Interviewer: What surface does this nanobody cover on its target, a CP4-like integrase from Enterobacteriaceae? Here are the sequences, each numbered sequentially rather than by an antibody scheme.

Target: MKLNARQVDTAKPREKAYQLADGAGLYLEVVPSGSRYWRMKYRFNGKEKRMAFGVYPAVSLAQARALRNKAKKKLAEGIDPSFAKK

Starting nanobody: EVQLQASGGGFVQPGGSLRLSCAASGSTFLPSLIGWFRQAPGKEREFVSAINDDGGTTSYYADSVKGRFTISRDNSKNTVYLQMNSLRAEDTATYYCAPLGTFYDEDNPDYWGQGTQVTVSS

Folding the sequences together gives this model.
């Protein structure tokens, strides 16, 4: 189920960190301090990995989705996005 | 690959002020989108402030620092500043600056750097 901008903007911290999925590995992690982090779960060379795209609101939902799409393209080319030189 | 270095931390009494600086290592230019984060011992790292210089200047603040902290960017000095006023004991932490809006491995200590310690004590 995809997120909408209202869900992201109104996400409130809880006792434990929790995640809101947008699909294709992208999710928003809301930590107890109230920080809201964009992260992507992916696989590379048979290993599950995670990368960070930044923090809401400095990185918008639209920007996070664009980064996910760029990361998926690099993965399709056999490149680990988190270690990419350029 | 951009590595940022935070500096300007120190000891200060409650109600005091400090200005932190964030500069790129070597001859690398600063990225457009830079964020400040902080981490106290035994606590999770939290967002503090960010600045985007992408055709205009937009600043972002966590609710806990809004009205007390001001982020700014001086392109002539290739530096982002965090002006911290009205400091409180709960602002005590190691402060880090980091680029945002691209791919990062946040588990790599090189992404965060050493940070700069801010201690607010009565």
């Amino acid at each position: 189920m995809k997120l909408n901008a209202r869900q992201v903007d109104t996400a409130k911290p809880r006792e434990k960190a929790y995640q809101l999925a947008d699909g294709a590995g992208l999710y928003l992690e809301v930590v107890p301090s109230g920080s809201r982090y964009w992260r992507m779960k992916y696989r590379f060379n048979g290993k599950e990995k995670r990368m960070a795209f930044g923090v809401y609101p400095a990185v918008s939902l639209a920007q996070a989705r664009a980064l996910r799409n760029k990361a998926k393209k690099k993965l399709a080319e056999g490149i680990d996005p988190s270690f990419a030189k350029k | 690959e951009v590595q940022l270095q935070a500096s300007g931390g120190g000891f200060v009494q409650p109600g005091g002020s400090l200005r932190l600086s964030c500069a790129a290592s070597g001859s690398t230019f600063l990225p457009s989108l830079i964020g400040w984060f902080r981490q106290a011992p035994g606590k999770e790292r939290e967002f503090v402030s960010a600045i985007n210089d992408d055709g205009g200047t937009t600043s972002y603040y966590a609710d806990s620092v809004k009205g007390r902290f001001t982020i700014s960017r001086d392109n002539s000095k290739n530096t982002v500043y965090l002006q911290m006023n009205s400091l409180r004991a709960e602002d005590t932490a190691t402060y880090y600056c980091a680029p945002l809006g691209t791919f990062y491995d946040e588990d790599n200590p090189d992404y965060w750097g050493q940070g700069t310690q801010v201690t607010v004590s009565s």

Designer: It covers strands, a helix and nearby loops. The binder's CDR3 pairs its backbone with the target strand at Ala52 and Phe53, sets a side chain between strand and helix, and forms salt bridges to Arg39 and Arg50. Framework residues lie near the target's Tyr37, Val55 and Ala58. The structures are computed, as is every verdict on whether binding rises, falls or holds; nothing is measured.

Interviewer: Call the best design so far the template. What happens with Gly101→Met and Phe103→Gln in the binder's CDR3?

Designer: Computed binding goes down. In the template, Gly101 hydrogen-bonds backbone to backbone with the target's Phe53, while Phe103 fills a largely hydrophobic pocket that includes Met51, Phe53, Leu67 and Pro81. The variant has no reliable placement, so I can only infer that methionine crowds the strand or glutamine is too polar.

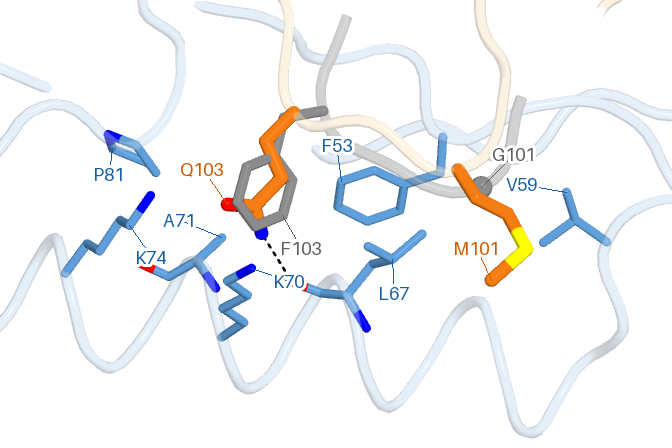
Phe103→Gln and Gly101→Met near the target's Phe53, Leu67 and Pro81, with old side chains gray, new ones orange and target residues blue. In every panel, a dashed line is a polar contact in that particular model; some don't hold up in repeat predictions, and the text doesn't count them.

Interviewer: And Leu33→Phe in CDR1 with Ala50→Asp in CDR2?

Designer: Predicted binding is sharply reduced. The binder's Leu33 rests on the target's Ala58, which its Ala50 just grazes. A larger ring or an added charge may fit poorly against that small nonpolar residue, but the new complex is too uncertain to say.

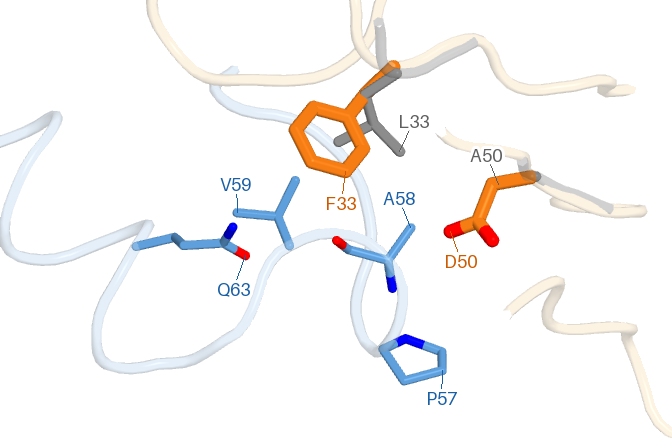
Leu33→Phe and Ala50→Asp, laid onto the earlier pose beside the target's Pro57, Ala58 and Val59.

Interviewer: What about Thr102→Ile and Phe103→Ile?

Designer: Computed binding goes up greatly, and this becomes the template. Position 102 only brushes the target, before and after. Ile103 keeps the target's Met51, Phe53, Lys70, Ala71 and Pro81 but gives up Leu67 and Lys74. The binder's Tyr104 gains packing on Ala52 and Phe53, while its Glu46 leaves the target's Ser33. Isoleucine's branched side chain favors extended backbones, so the pair may seat CDR3 better along the strand. Neither edit can take the credit alone.

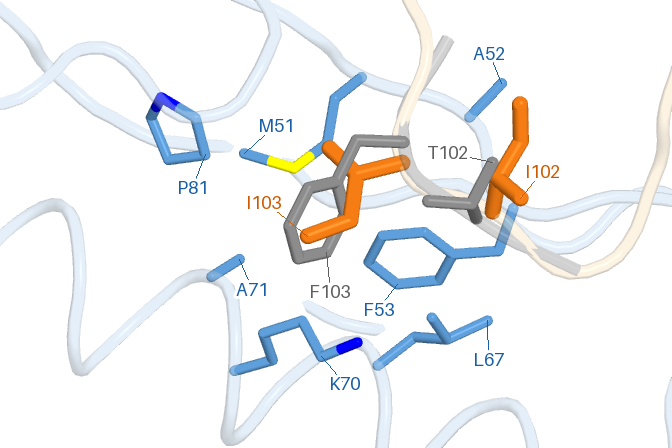
Phe103→Ile and Thr102→Ile by the target's Met51, Phe53, Leu67 and Pro81.

Interviewer: How do Leu33→Asn and Leu100→Asp fare?

Designer: Predicted binding is much reduced. Asn33 loses leucine's hold on the target's Ala58. Leu100 lightly touched the target's Phe53, Gly54 and Val59, whereas Asp100 hydrogen-bonds to the backbone of Val55. That bond probably cannot repay the cost of stripping water from polar groups on a nonpolar patch.

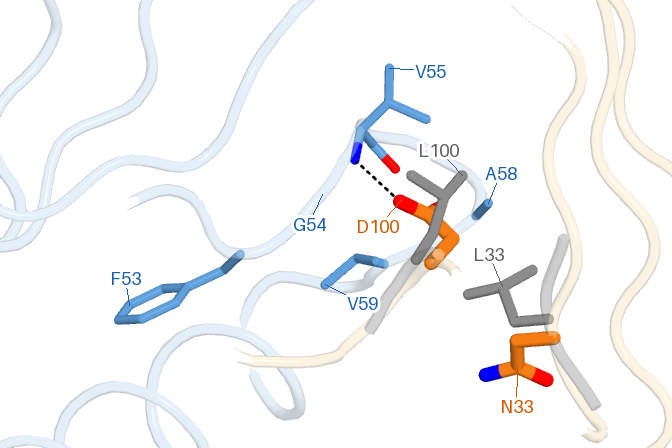
Leu100→Asp and Leu33→Asn near the target's Gly54, Val55 and Ala58.

Interviewer: Suppose the edits are Ile102→His and Glu106→Leu.

Designer: Then computed binding goes down steeply. The binder's Glu106 formed salt bridges with the target's Arg39 and Arg50, which leucine cannot do. Ile102 had little direct contact to lose. The lost charge is a plausible cause, though no trustworthy pose emerges to support it.

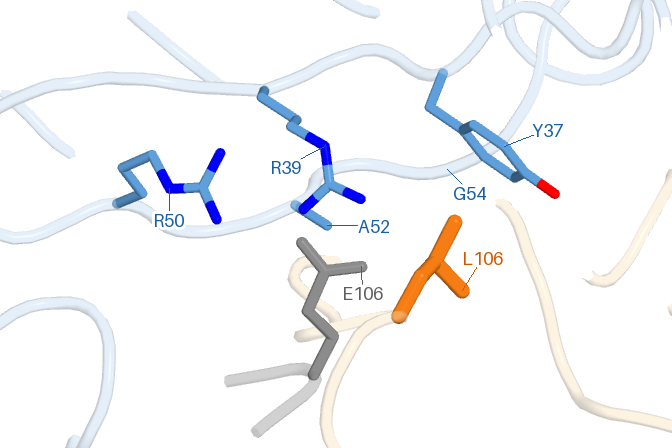
Glu106→Leu beside the target's Arg39, Arg50 and Ala52.

Interviewer: What comes of Gly101→Asp with Ile102→Thr?

Designer: Predicted binding is heavily reduced. Asp101 loses glycine's backbone bond to the target's Phe53 and merely skims Leu67. The restored Thr102 reaches the target's Lys86, and the binder's Phe47 and Ile103 pick up Tyr37 and Leu67, respectively. I infer that the strand pairing matters more than these additions.

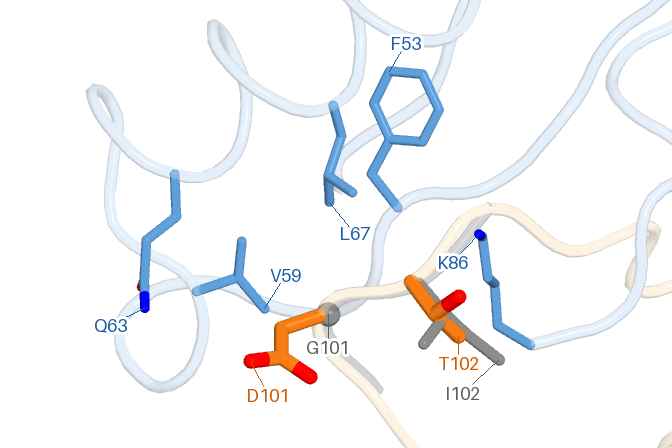
Ile102→Thr and Gly101→Asp near the target's Phe53, Leu67 and Lys86.

Interviewer: And Gly101→Val with Tyr104→Asp?

Designer: Computed binding goes down a long way. Both original residues pair with the target's backbone, Gly101 at Phe53 and Tyr104 at Ala52, and tyrosine also lies against those residues. The variant's placement is uncertain, but added bulk at 101 or the missing ring at 104 could unsettle that pairing.

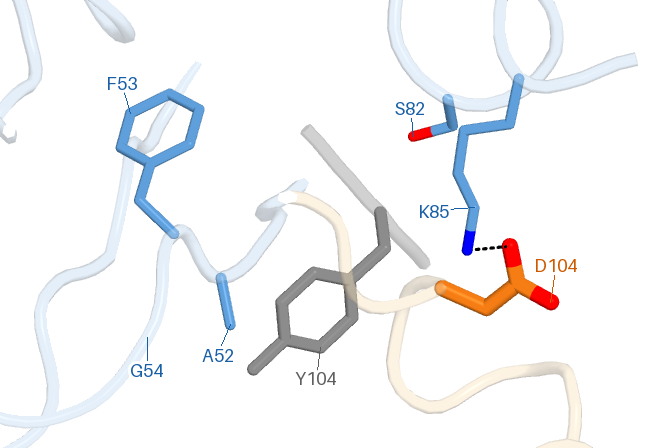
Tyr104→Asp by the target's Ala52, Phe53 and Gly54.

Interviewer: What do Ile103→Val and Tyr104→Asn do?

Designer: They leave predicted binding greatly reduced. Valine offers one carbon less to the target's pocket around Met51 and Phe53, and asparagine has no ring to cover Ala52 and Phe53. Lost packing is my inference, since there is no dependable structure to inspect.

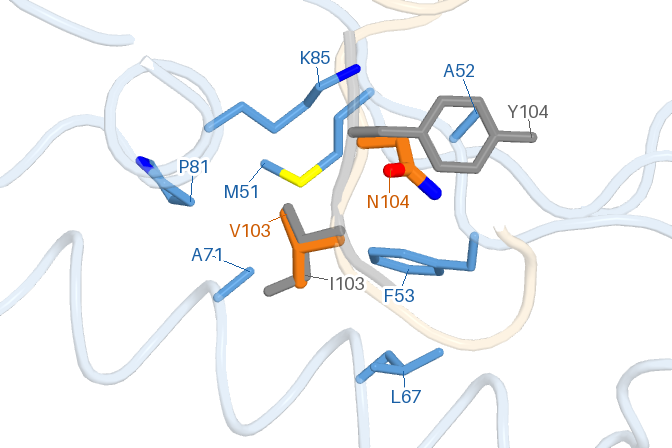
Ile103→Val and Tyr104→Asn near the target's Met51, Ala52 and Phe53.

Interviewer: How about Ile103→Tyr and Tyr104→Phe?

Designer: Computed binding goes down sharply. Phe104 keeps tyrosine's backbone bond and packing, and Tyr103 retains the pocket contacts except the target's Ala71. The pocket may dislike the larger side chain, or the hydroxyl at 104 may matter; such similar contacts hardly explain the drop.

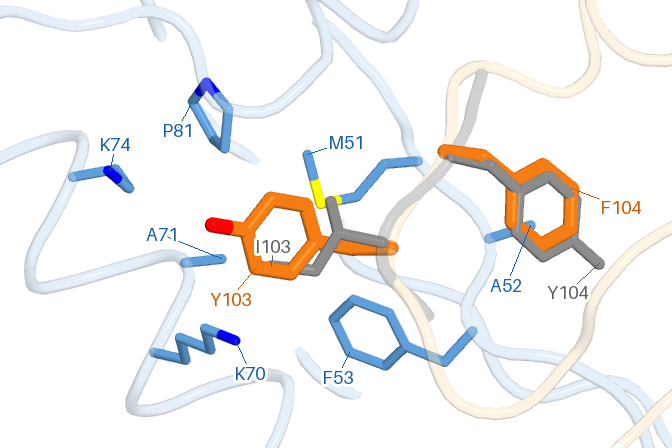
Ile103→Tyr and Tyr104→Phe by the target's Ala52, Phe53 and Ala71.

Interviewer: What happens with Leu100→Asp and Ile103→Phe?

Designer: Predicted binding is reduced by a wide margin. Asp100 again bonds to the backbone of the target's Val55, and now lies against Gly54. Phe103 regains Leu67 and Lys74. So broader contact is no guarantee: the charge may be costly to bury, or the ring may seat the loop less well.

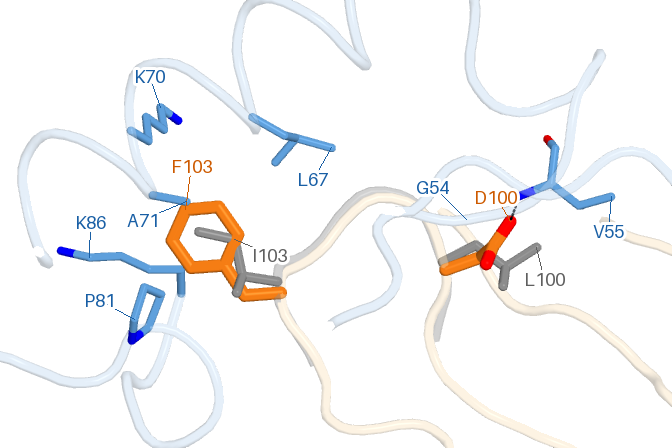
Ile103→Phe and Leu100→Asp near the target's Gly54, Val55 and Leu67.

Interviewer: And Ile103→Val with Asp107→Trp?

Designer: Computed binding goes down a great deal. Val103 touches the target's Leu67 but loses Lys70 and Ala71 on the helix. Trp107 leans on the target's Arg50, where aspartate made a salt bridge. An underfilled pocket, the lost charge pairing, or both could be responsible.

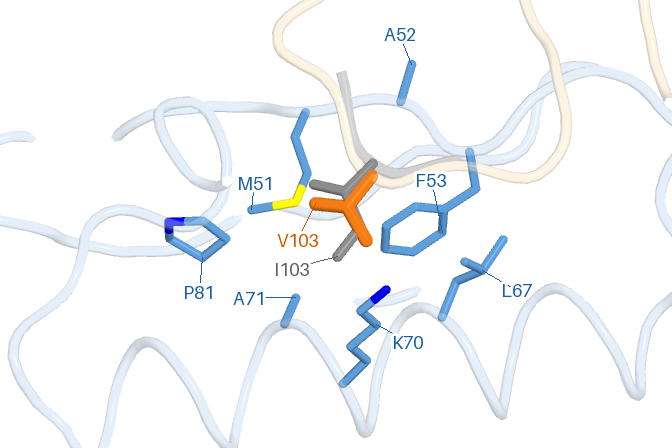
Ile103→Val among the target's Met51, Phe53, Leu67, Lys70 and Ala71.

Interviewer: What about Phe29→Ser in CDR1 and Thr57→Ser in CDR2?

Designer: Predicted binding is improved, and both edits enter the template. Neither position touches the target consistently, before or after, so contacts offer no explanation. An effect on the binder's own loops is possible.

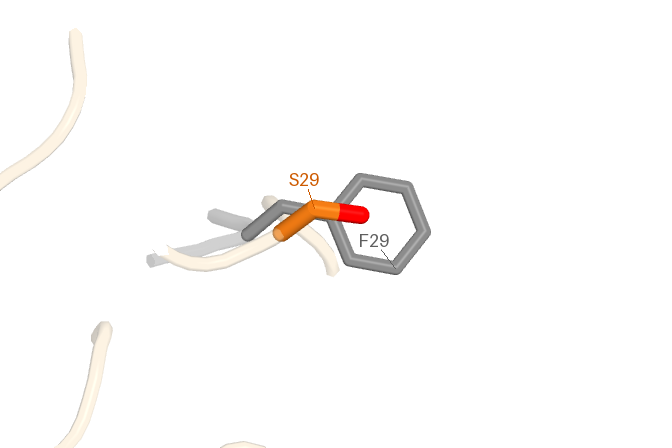
Phe29→Ser, with no target residue close enough to be drawn.

Interviewer: How do Ile103→Trp and Glu106→Trp turn out?

Designer: Computed binding goes down steeply. Trp103 extends isoleucine's reach to the target's Leu67, Lys74 and Ala84, and bonds to Leu67's backbone. Trp106 meets Tyr37 and Ala52 but forfeits the salt bridges to Arg39 and Arg50, and the binder's Leu100 comes off Gly54. Extra bulk seems a poor trade for matched charges, and it may also displace the loop.

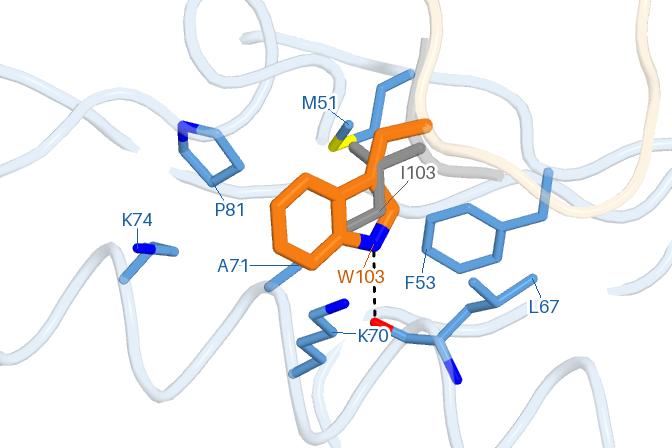
Ile103→Trp among the target's Met51, Phe53, Leu67 and Lys74.

Interviewer: And Asn52→His in the binder's CDR2 with Ile102→Leu?

Designer: Predicted binding is strongly reduced. Neither asparagine nor histidine makes lasting contact, and Leu102 remains peripheral, adding a faint touch of the target's Lys86. The binder's Phe37 gains the target's Tyr37, but Tyr104 loses its packing on Ala52, Phe53 and Gly54. Perhaps isoleucine's branching near the backbone helps position Tyr104, though histidine could also be responsible.

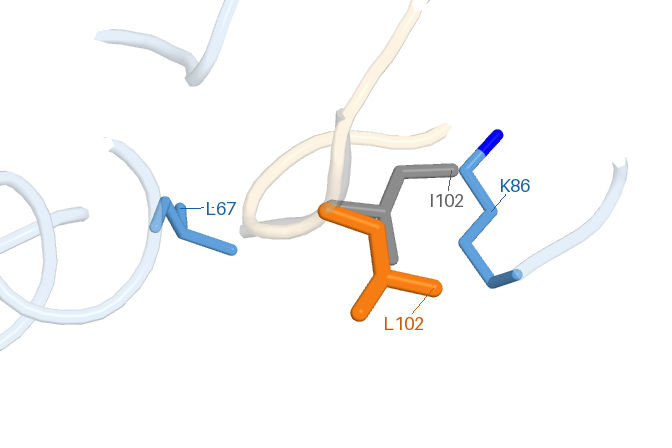
Ile102→Leu near the target's Leu67 and Lys86.

Interviewer: What follows from Leu33→Ile and Asp110→Trp?

Designer: Computed binding goes up, making this the template. Ile33 keeps leucine's contact with the target's Ala58. Asp110, in CDR3, had no stable partner, while Trp110 lies against the target's Lys86; an indole ring suits lysine's long, positively tipped chain. The binder's Asn52 also gains a bond to Ala58's backbone, and Ile103 reaches Ser82. Either edit could contribute.

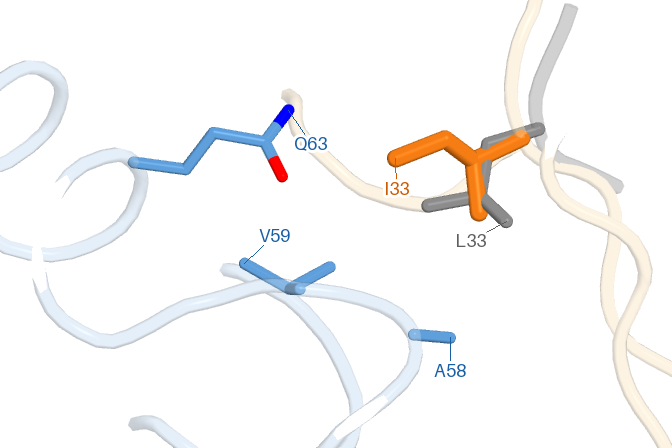
Leu33→Ile beside the target's Ala58, Val59 and Gln63.

Interviewer: And Gly101→Phe with Ile102→Phe?

Designer: Predicted binding is greatly reduced. Phe101 contacts the target's Val59, Gln63 and Leu67 but loses the backbone bond to Phe53, while Phe102 stays as marginal as isoleucine. The binder's Glu106 gains packing on Arg39, yet Asn52 loses its bond to Ala58, Ile103 leaves Ser82 and Tyr104 leaves Gly54. A side chain at 101 probably pushes the loop off the strand.

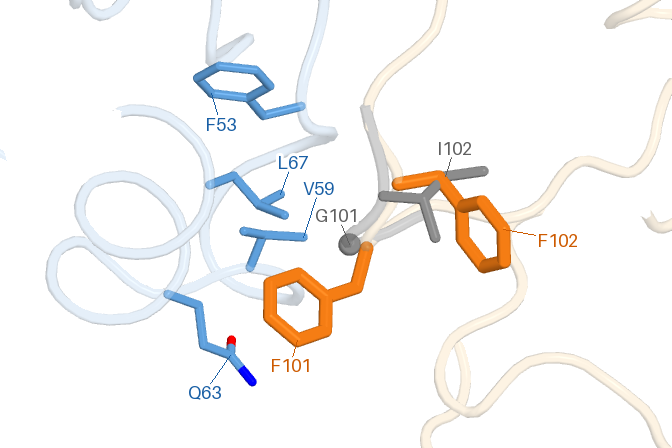
Gly101→Phe and Ile102→Phe near the target's Phe53, Val59, Gln63 and Leu67.

Interviewer: Which design is best overall?

Designer: The one carrying Phe29→Ser, Leu33→Ile, Thr57→Ser, Thr102→Ile, Phe103→Ile and Asp110→Trp. Its predicted binding is greatly improved over the start, and its interface is modelled with confidence: EVQLQASGGGFVQPGGSLRLSCAASGSTSLPSIIGWFRQAPGKEREFVSAINDDGGSTSYYADSVKGRFTISRDNSKNTVYLQMNSLRAEDTATYYCAPLGIIYDEDNPWYWGQGTQVTVSS

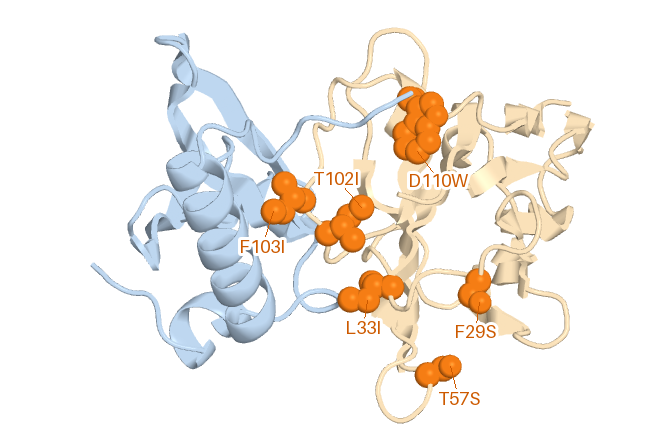
The final complex, with the target pale blue, the binder pale orange and side chains that differ from the start as orange spheres.

Interviewer: So what does this target want from a binder?

Designer: The predictions favor a CDR3 that pairs with the target strand through Gly101 and Tyr104, with isoleucine at 102 and another at 103 filling the pocket by Met51 and Phe53. They favor acidic residues at 106 and 107, facing the target's arginines, and tryptophan at 110 against Lys86. The patch from Gly54 to Ala58 appears to suit aliphatic side chains at binder positions 33 and 100, alongside the framework's Phe37, Phe47 and Tyr60.

Edits always come in pairs here, so each preference is an inference. Still, the predictions argue against any side chain at 101, aspartate at 100, smaller or aromatic replacements for Ile103, small polar residues at 104, and trading salt bridges for hydrophobic bulk.